The surface this binder covers has two parts: a helical face that mixes charged and hydrophobic side chains, and a loop leading into an exposed strand edge. It belongs to the CXXX repeat peptide modification system protein of Ruminiclostridium herbifermentans, and the binder is a 122-residue nanobody.

Target sequence: MKEFIGKVTEEEKNEMLNLHKKKMGLEELPSRLDSIGLSDITKNIVLEKIILESQKVKADVQAWWNRMFEKYNWKKEEGKACHINFETREIFFD

Starting nanobody: QVQLQESGGGLVQAGGSLRLSCAASGNIFILNDMGWYRQAPGKEREFVAGITYDGSTDYADSVKGRFTISRDNAKNTVYLQMNSLKPEDTAVYYCAVISGYLGGRTYFVDYWGQGTQVTVSS

Residues are numbered sequentially along each chain, without an antibody numbering scheme. All structures and effects on binding are computed, and none has been tested by experiment. Each candidate adds swaps to the reference, the best design so far, which is initially the starting nanobody.

Does N32R/Y53P/D110Q cost us anything in binding to the target? Yes, predicted binding falls steeply. In the reference, N32 of CDR1 hydrogen-bonds to the target's K23 and E27, Y53 of CDR2 rests on its K58, and D110 of CDR3 forms a salt bridge with its K23. Removing an acid and adding an arginine near that lysine may be unfavorable, but the candidate has no reliable pose to confirm it.

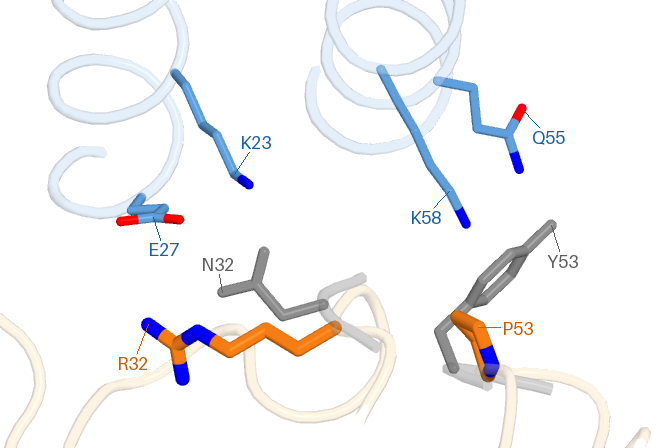
N32R and Y53P near the target's K23, E27, Q55 and K58, with old side chains gray, new ones orange and target residues blue. Only one of the repeated predictions is pictured each time, with dashes for its possible hydrogen bonds; the text counts only contacts that most of the models share.

Would T106W/Y107M hurt how this binder sticks to the target? Yes, it's predicted to hurt. In CDR3, T106 hydrogen-bonds to the backbone of the target's E77, while Y107 pairs backbone to backbone with its K80 and C82. W106 finds no lasting contact and M107 only grazes the strand. The binder's G104 also loses its bond to the target's G79, suggesting that the loop loosens.

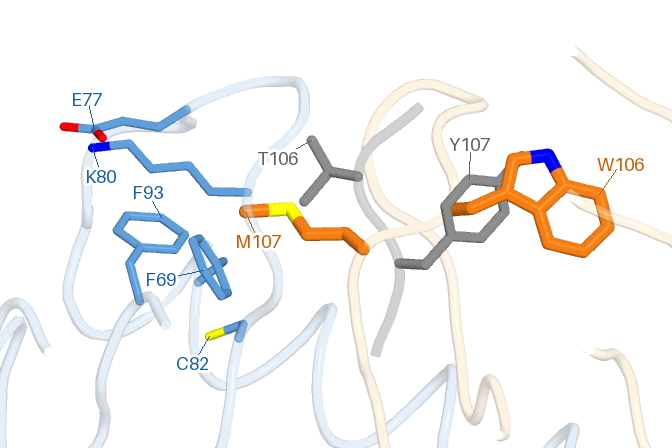
T106W and Y107M near the target's E77, K80, C82 and F93, with the old binder overlaid on the new pose.

Is L102Y/G104E/D110H a better binder, a worse one, or equivalent? Far worse, by prediction, with no dependable pose. The reference's L102 nestles against the target's F69 and K76, and its G104 bonds to the backbone of the target's G79. Glutamate could be repelled by the target's nearby E77 and E78, though the larger tyrosine and the loss of the binder's D110 are also suspects.

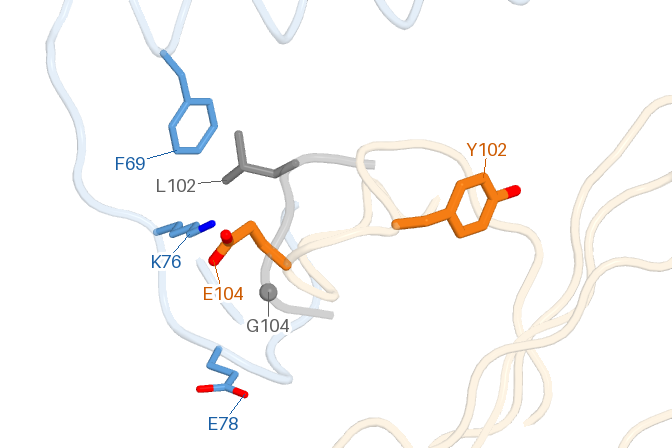
L102Y and G104E near the target's F69, K76 and E78, overlaid on the earlier pose.

After R105L/T106I/Y107P, does the binder bind the target more or less avidly? Much less avidly, the model suggests, and its placement is uncertain. This CDR3 stretch normally hydrogen-bonds to the target's backbone at E77, G79, K80 and C82. Isoleucine lacks threonine's hydroxyl and proline lacks a backbone NH, so the candidate has fewer ways to make those bonds.

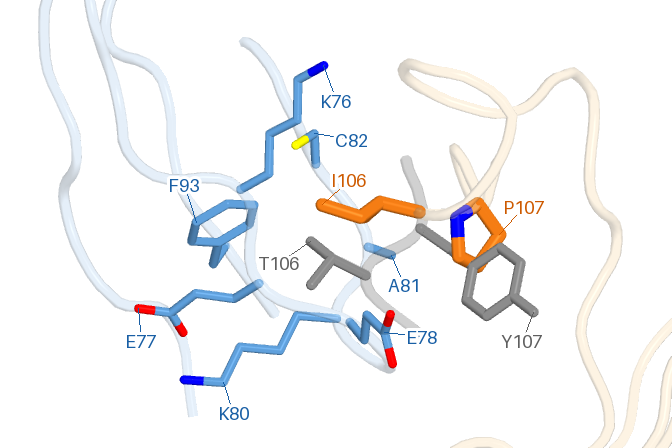
T106I and Y107P beside the target's K76, E77, K80 and C82.

Is there a binding cost to L31D/G100H/Y107F? Yes, a large predicted one, and no clear pose emerges. L31 of CDR1 lies against the target's I51 and S54, where aspartate would put a charge beside a hydrophobic side chain. In CDR3, histidine adds bulk where glycine skims the target's Q62, and position 107 loses its hydroxyl. Their effects cannot be separated.

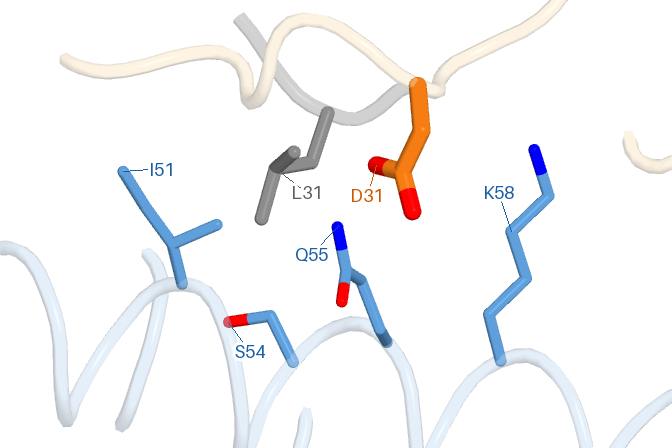
L31D near the target's I51, S54, Q55 and K58.

Would I28P/L31K/T106R weaken the binder's hold? Yes, it's expected to weaken it greatly, and the model cannot place the binder with confidence. The reference's I28 leans on the target's E27. Proline constrains CDR1 there, lysine brings charge to the leucine's hydrophobic site, and a long arginine replaces the small threonine that bonds to the target's loop. Any of these could interfere.

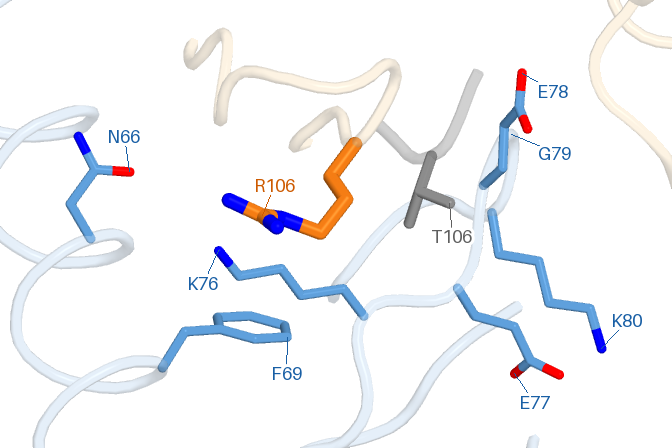
T106R near the target's F69, K76, E77 and K80.

How does L31Y/D33L rate: better, worse, or equivalent? It is predicted to be a much worse binder. D33 of CDR1 forms a salt bridge with the target's K58, which leucine cannot reproduce. Tyrosine may also fit poorly where L31 meets the target's I51 and S54, but without a trustworthy pose that remains a guess.

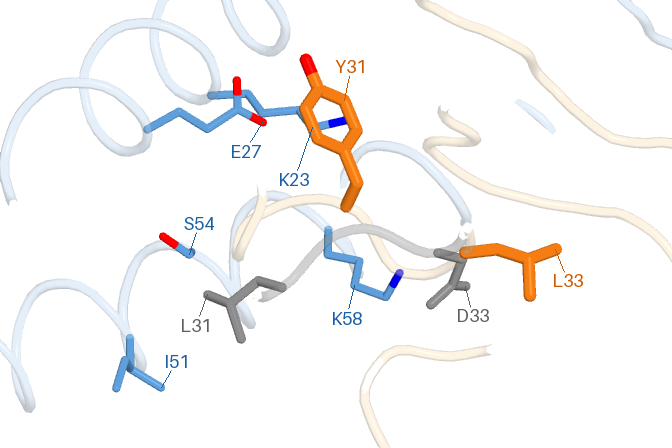
L31Y and D33L near the target's I51, S54 and K58, overlaid on the earlier pose.

With I28Q/Y53F, is binding more or less avid? Far less avid, according to the prediction. The binder's I28 and Y53 sit snugly on the target's E27 and K58 respectively, whereas Q28 and F53 only brush them. The binder's T106 gains contact with the target's F93. These modest shifts do not fully explain so large a drop.

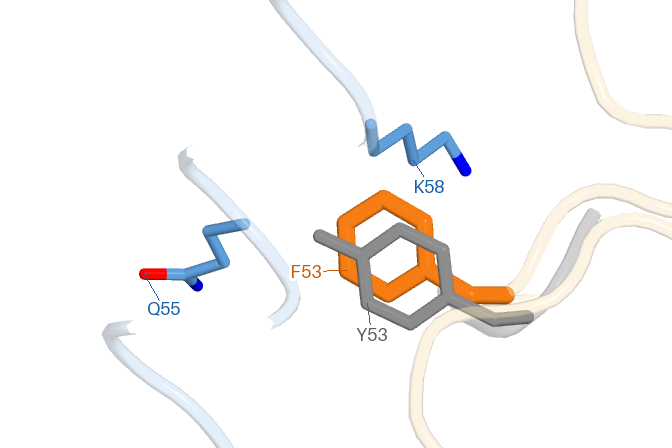
Y53F beside the target's Q55 and K58.

Does N32Q/G100N/F108Y cost us any binding? Yes, the modeled loss is severe, leaving the pose unresolved. F108 of CDR3 sits against the target's W65, F69 and C82, a hydrophobic patch that may not accommodate tyrosine's hydroxyl. Lengthening the binder's N32 could also misalign its hydrogen bonds, and asparagine at 100 restricts the flexibility that glycine allows.

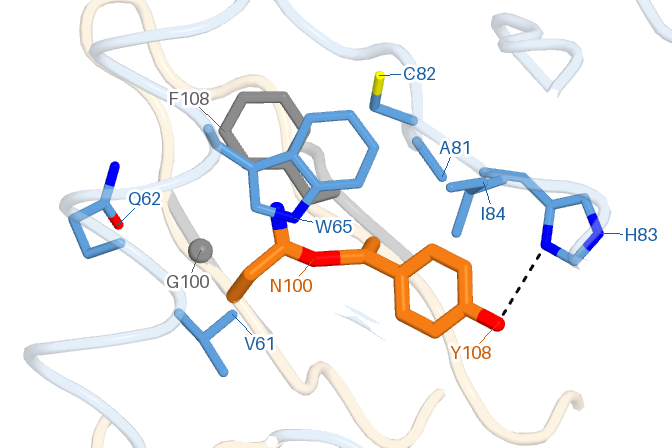
F108Y and G100N near the target's V61, Q62, W65 and C82.

Would Y107S/D110G hurt how the binder sticks? Yes, badly, in the prediction. S107 keeps the backbone bonds to the target's K80 and C82, but G110 gives up the salt bridge to its K23. Between them, the binder's F108 loses the target's F69, and V109 loses its backbone bond to the target's C82. Smaller residues may leave this stretch less well supported.

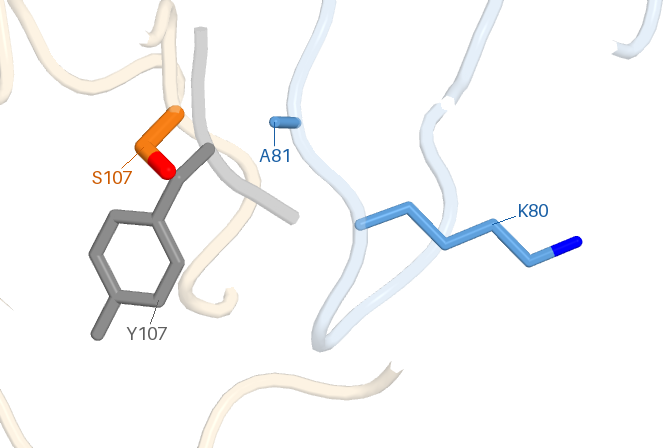
Y107S beside the target's K80 and A81.

Evaluate S99F/L102K: better binder, worse binder, or equivalent? A far worse binder, as modeled. In CDR3, F99 presses against the target's V61, Q62 and W65, a region serine hardly reaches, but K102 abandons leucine's contacts with the target's F69 and K76. The pose shifts, and the binder's N32 and D33 lose their polar bonds. New packing apparently fails to make up for these losses.

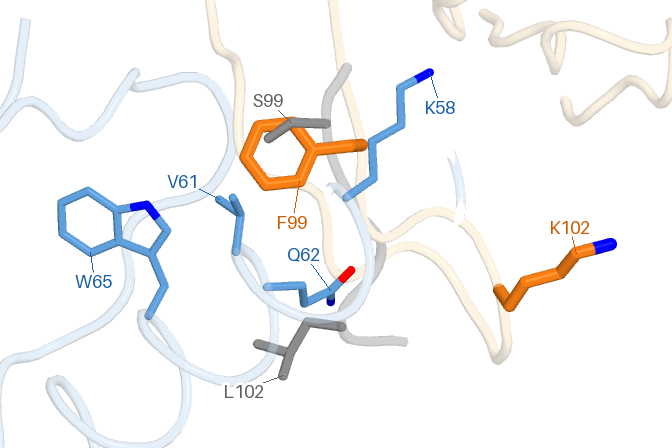
S99F and L102K with the target's K58, V61, Q62 and W65, the old binder overlaid on the new pose.

After N27R/Y53F/G104L, does the binder bind more or less avidly? More avidly, the model indicates, and this candidate becomes the reference. In CDR1, where asparagine makes only glancing contact, R27 lies on the target's P30 and forms a salt bridge with its D34. L104 keeps glycine's backbone bond to the target's G79 and adds packing along its K76, E77 and E78. The binder's Y37 and T106 gain bonds to the backbone of the target's K80. F53 again touches only lightly, so the other swaps are likelier contributors, though none is tested alone.

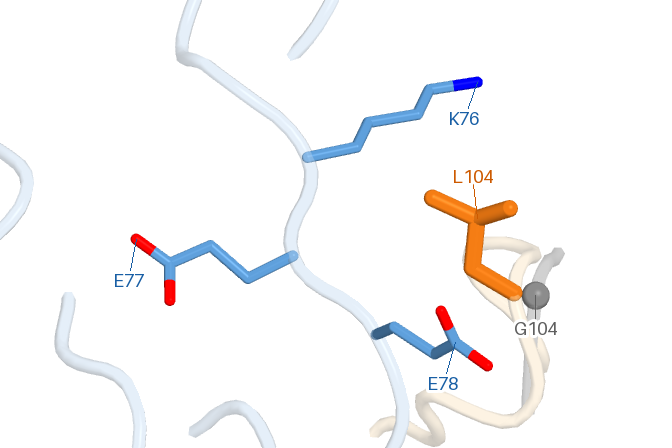
G104L beside the target's K76, E77 and E78.

Does R27H/Y107W cost us anything in binding? Yes, a great deal of predicted binding is lost. H27 still rests on the target's P30, but this shorter, mostly neutral side chain makes no salt bridge to its D34. W107 keeps the backbone bond to the target's C82 and loses the one to K80, a residue that the binder's framework Y37 also releases. Both parts of the site appear to suffer.

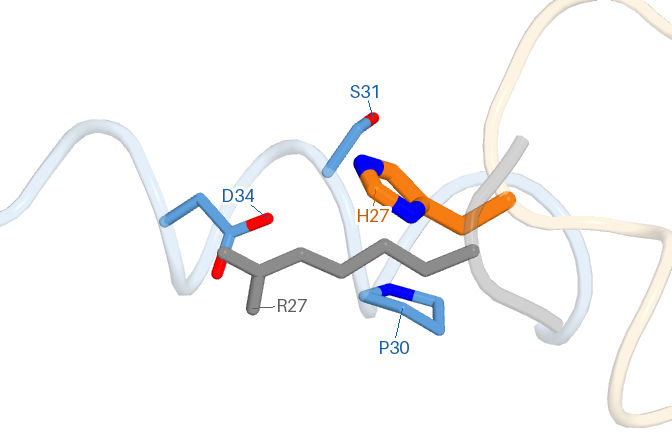
R27H near the target's P30, S31 and D34.

Would G100K/R105K hurt the binder's grip? Yes, it's predicted to hurt greatly, and no convincing pose remains. The reference's G100 just skims the target's Q62, and its R105 skims the target's G79 and K80, so lost contacts explain little. Because R105K preserves charge, one possibility is that CDR3 needs glycine's small size or flexibility at 100.

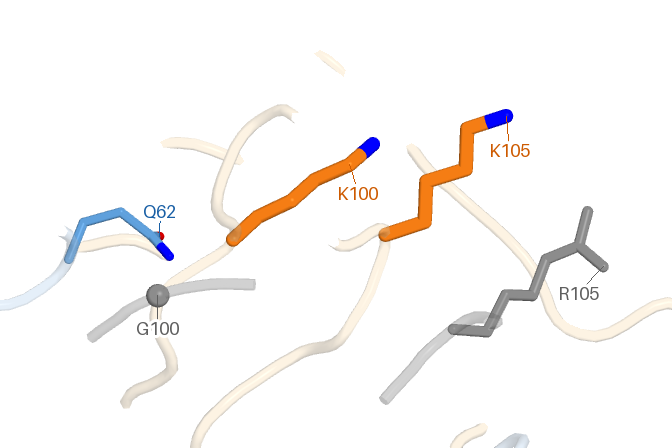
R105K and G100K with the target's Q62, overlaid on the earlier pose.

Is I28T/S99G better, worse, or equivalent as a binder? Much worse, by prediction. T28 meets the target's P30 instead of its E27, while G99, like serine, makes only faint contact. Farther away, the binder's Y37 lets go of the target's K80, and L102 leaves its F93. Trimming these side chains may unsettle the fit, although the local contacts do not show how.

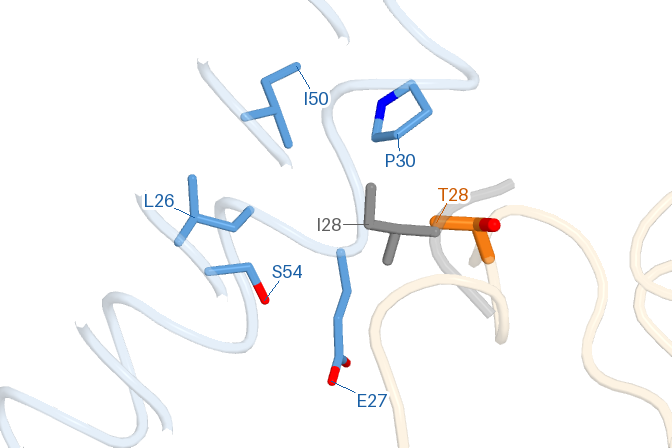
I28T near the target's E27, P30, I50 and S54.

After S99V/Y111R, is the target bound more or less avidly? More avidly, it seems from the model, and both swaps join the reference. V99 packs against the target's K23 and V61, plausibly filling space that serine leaves open. At the end of CDR3, R111 trades tyrosine's hydrogen bond and packing with the target's H20 for contact with its M24 and a salt bridge to its E27. The gain comes even though R111 sits near the target's positive K23 and the binder's D110 loses its salt bridge to that lysine.

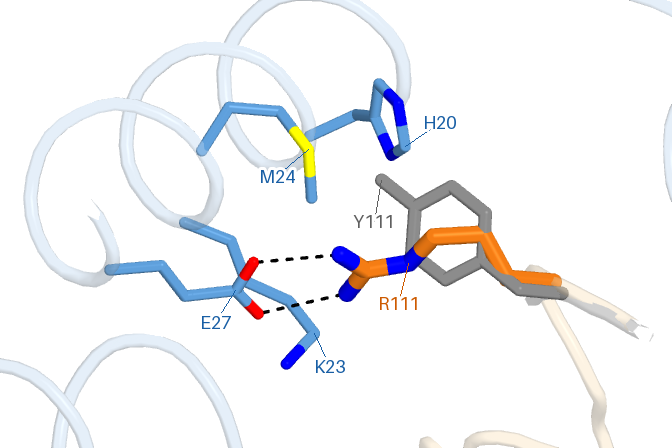
Y111R among the target's H20, K23, M24 and E27.

Does V99S/Y107P cost us binding? Yes, the predicted cost is large. Restoring serine reduces the packing on the target's K23 and V61 to a light touch. P107 retains the backbone bond to the target's C82 but loses the one to its K80, as expected without an NH. The binder's D110 regains its salt bridge, which evidently does not compensate.

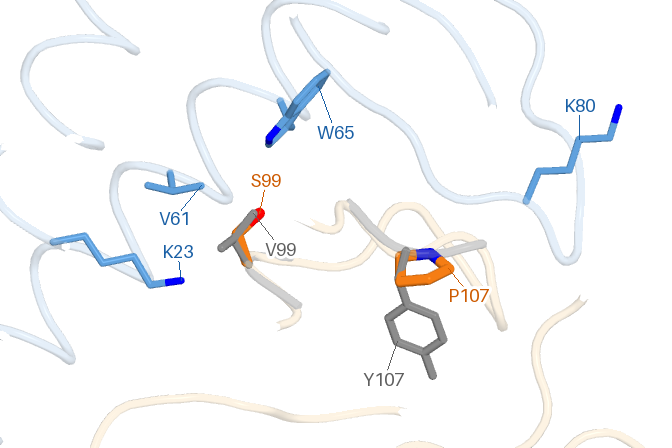
Y107P and V99S near the target's K23, V61, W65 and K80.

Would N32T/D110L hurt how this binder sticks? Yes, it's predicted to hurt severely, and the binder finds no reliable placement. Threonine may be too short to reach the target's K23 and E27 as N32 does. The reference's D110 now rests on the target's H20, and leucine would remove a negative charge beside the binder's R111. Either change could be responsible.

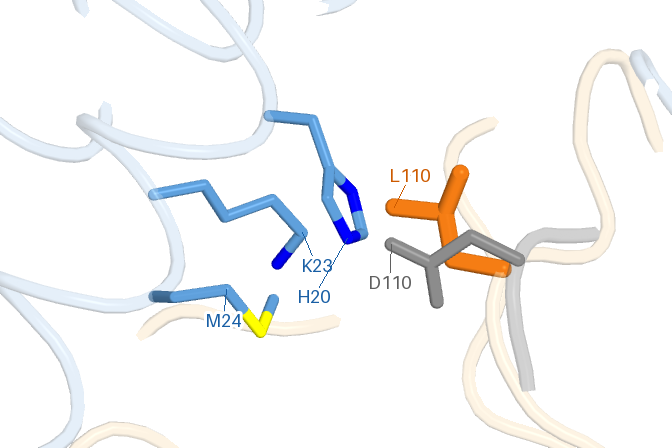
D110L near the target's H20, K23 and M24, overlaid on the earlier pose.

The best design overall carries N27R/Y53F/S99V/G104L/Y111R. It is predicted to bind far better than the starting nanobody, and its interface is modeled with confidence.

Final nanobody: QVQLQESGGGLVQAGGSLRLSCAASGRIFILNDMGWYRQAPGKEREFVAGITFDGSTDYADSVKGRFTISRDNAKNTVYLQMNSLKPEDTAVYYCAVIVGYLGLRTYFVDRWGQGTQVTVSS

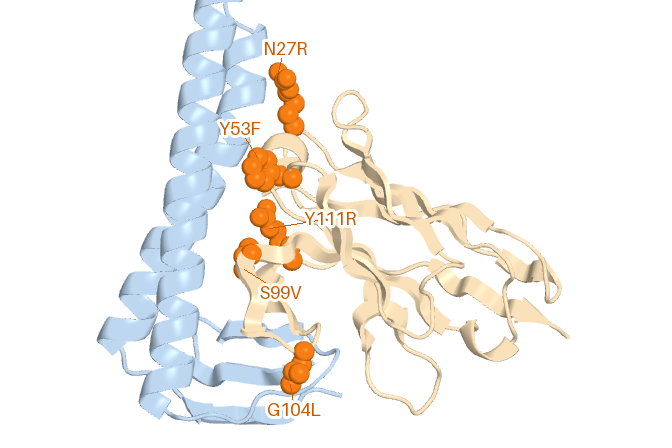
The final complex, with the target pale blue, the binder pale orange and side chains that differ from the start as orange spheres.

What does this target want from a binder? Along its loop and strand, the predictions favor backbone pairing from binder positions 104, 107 and 109 to the target's G79, K80 and C82, supported by T106's hydrogen bonds and framework residues Y37, F47 and W112. They favor hydrophobic side chains at binder positions 31, 102 and 108, against the target's I51, W65 and F69, along with leucine at 104 and a compact valine at 99.

On the helices, they favor matched polar partners: the binder's R27 with the target's D34, R111 with its E27, D33 with its K58, and N32 with its K23 and E27.

The changes to avoid appear to be charge at binder positions 31 or 102, proline in the paired strand, and replacement of I28, N32, G100, T106, Y107 or D110. Because swaps always come in groups here, these are patterns across candidates, and no single swap's effect is established.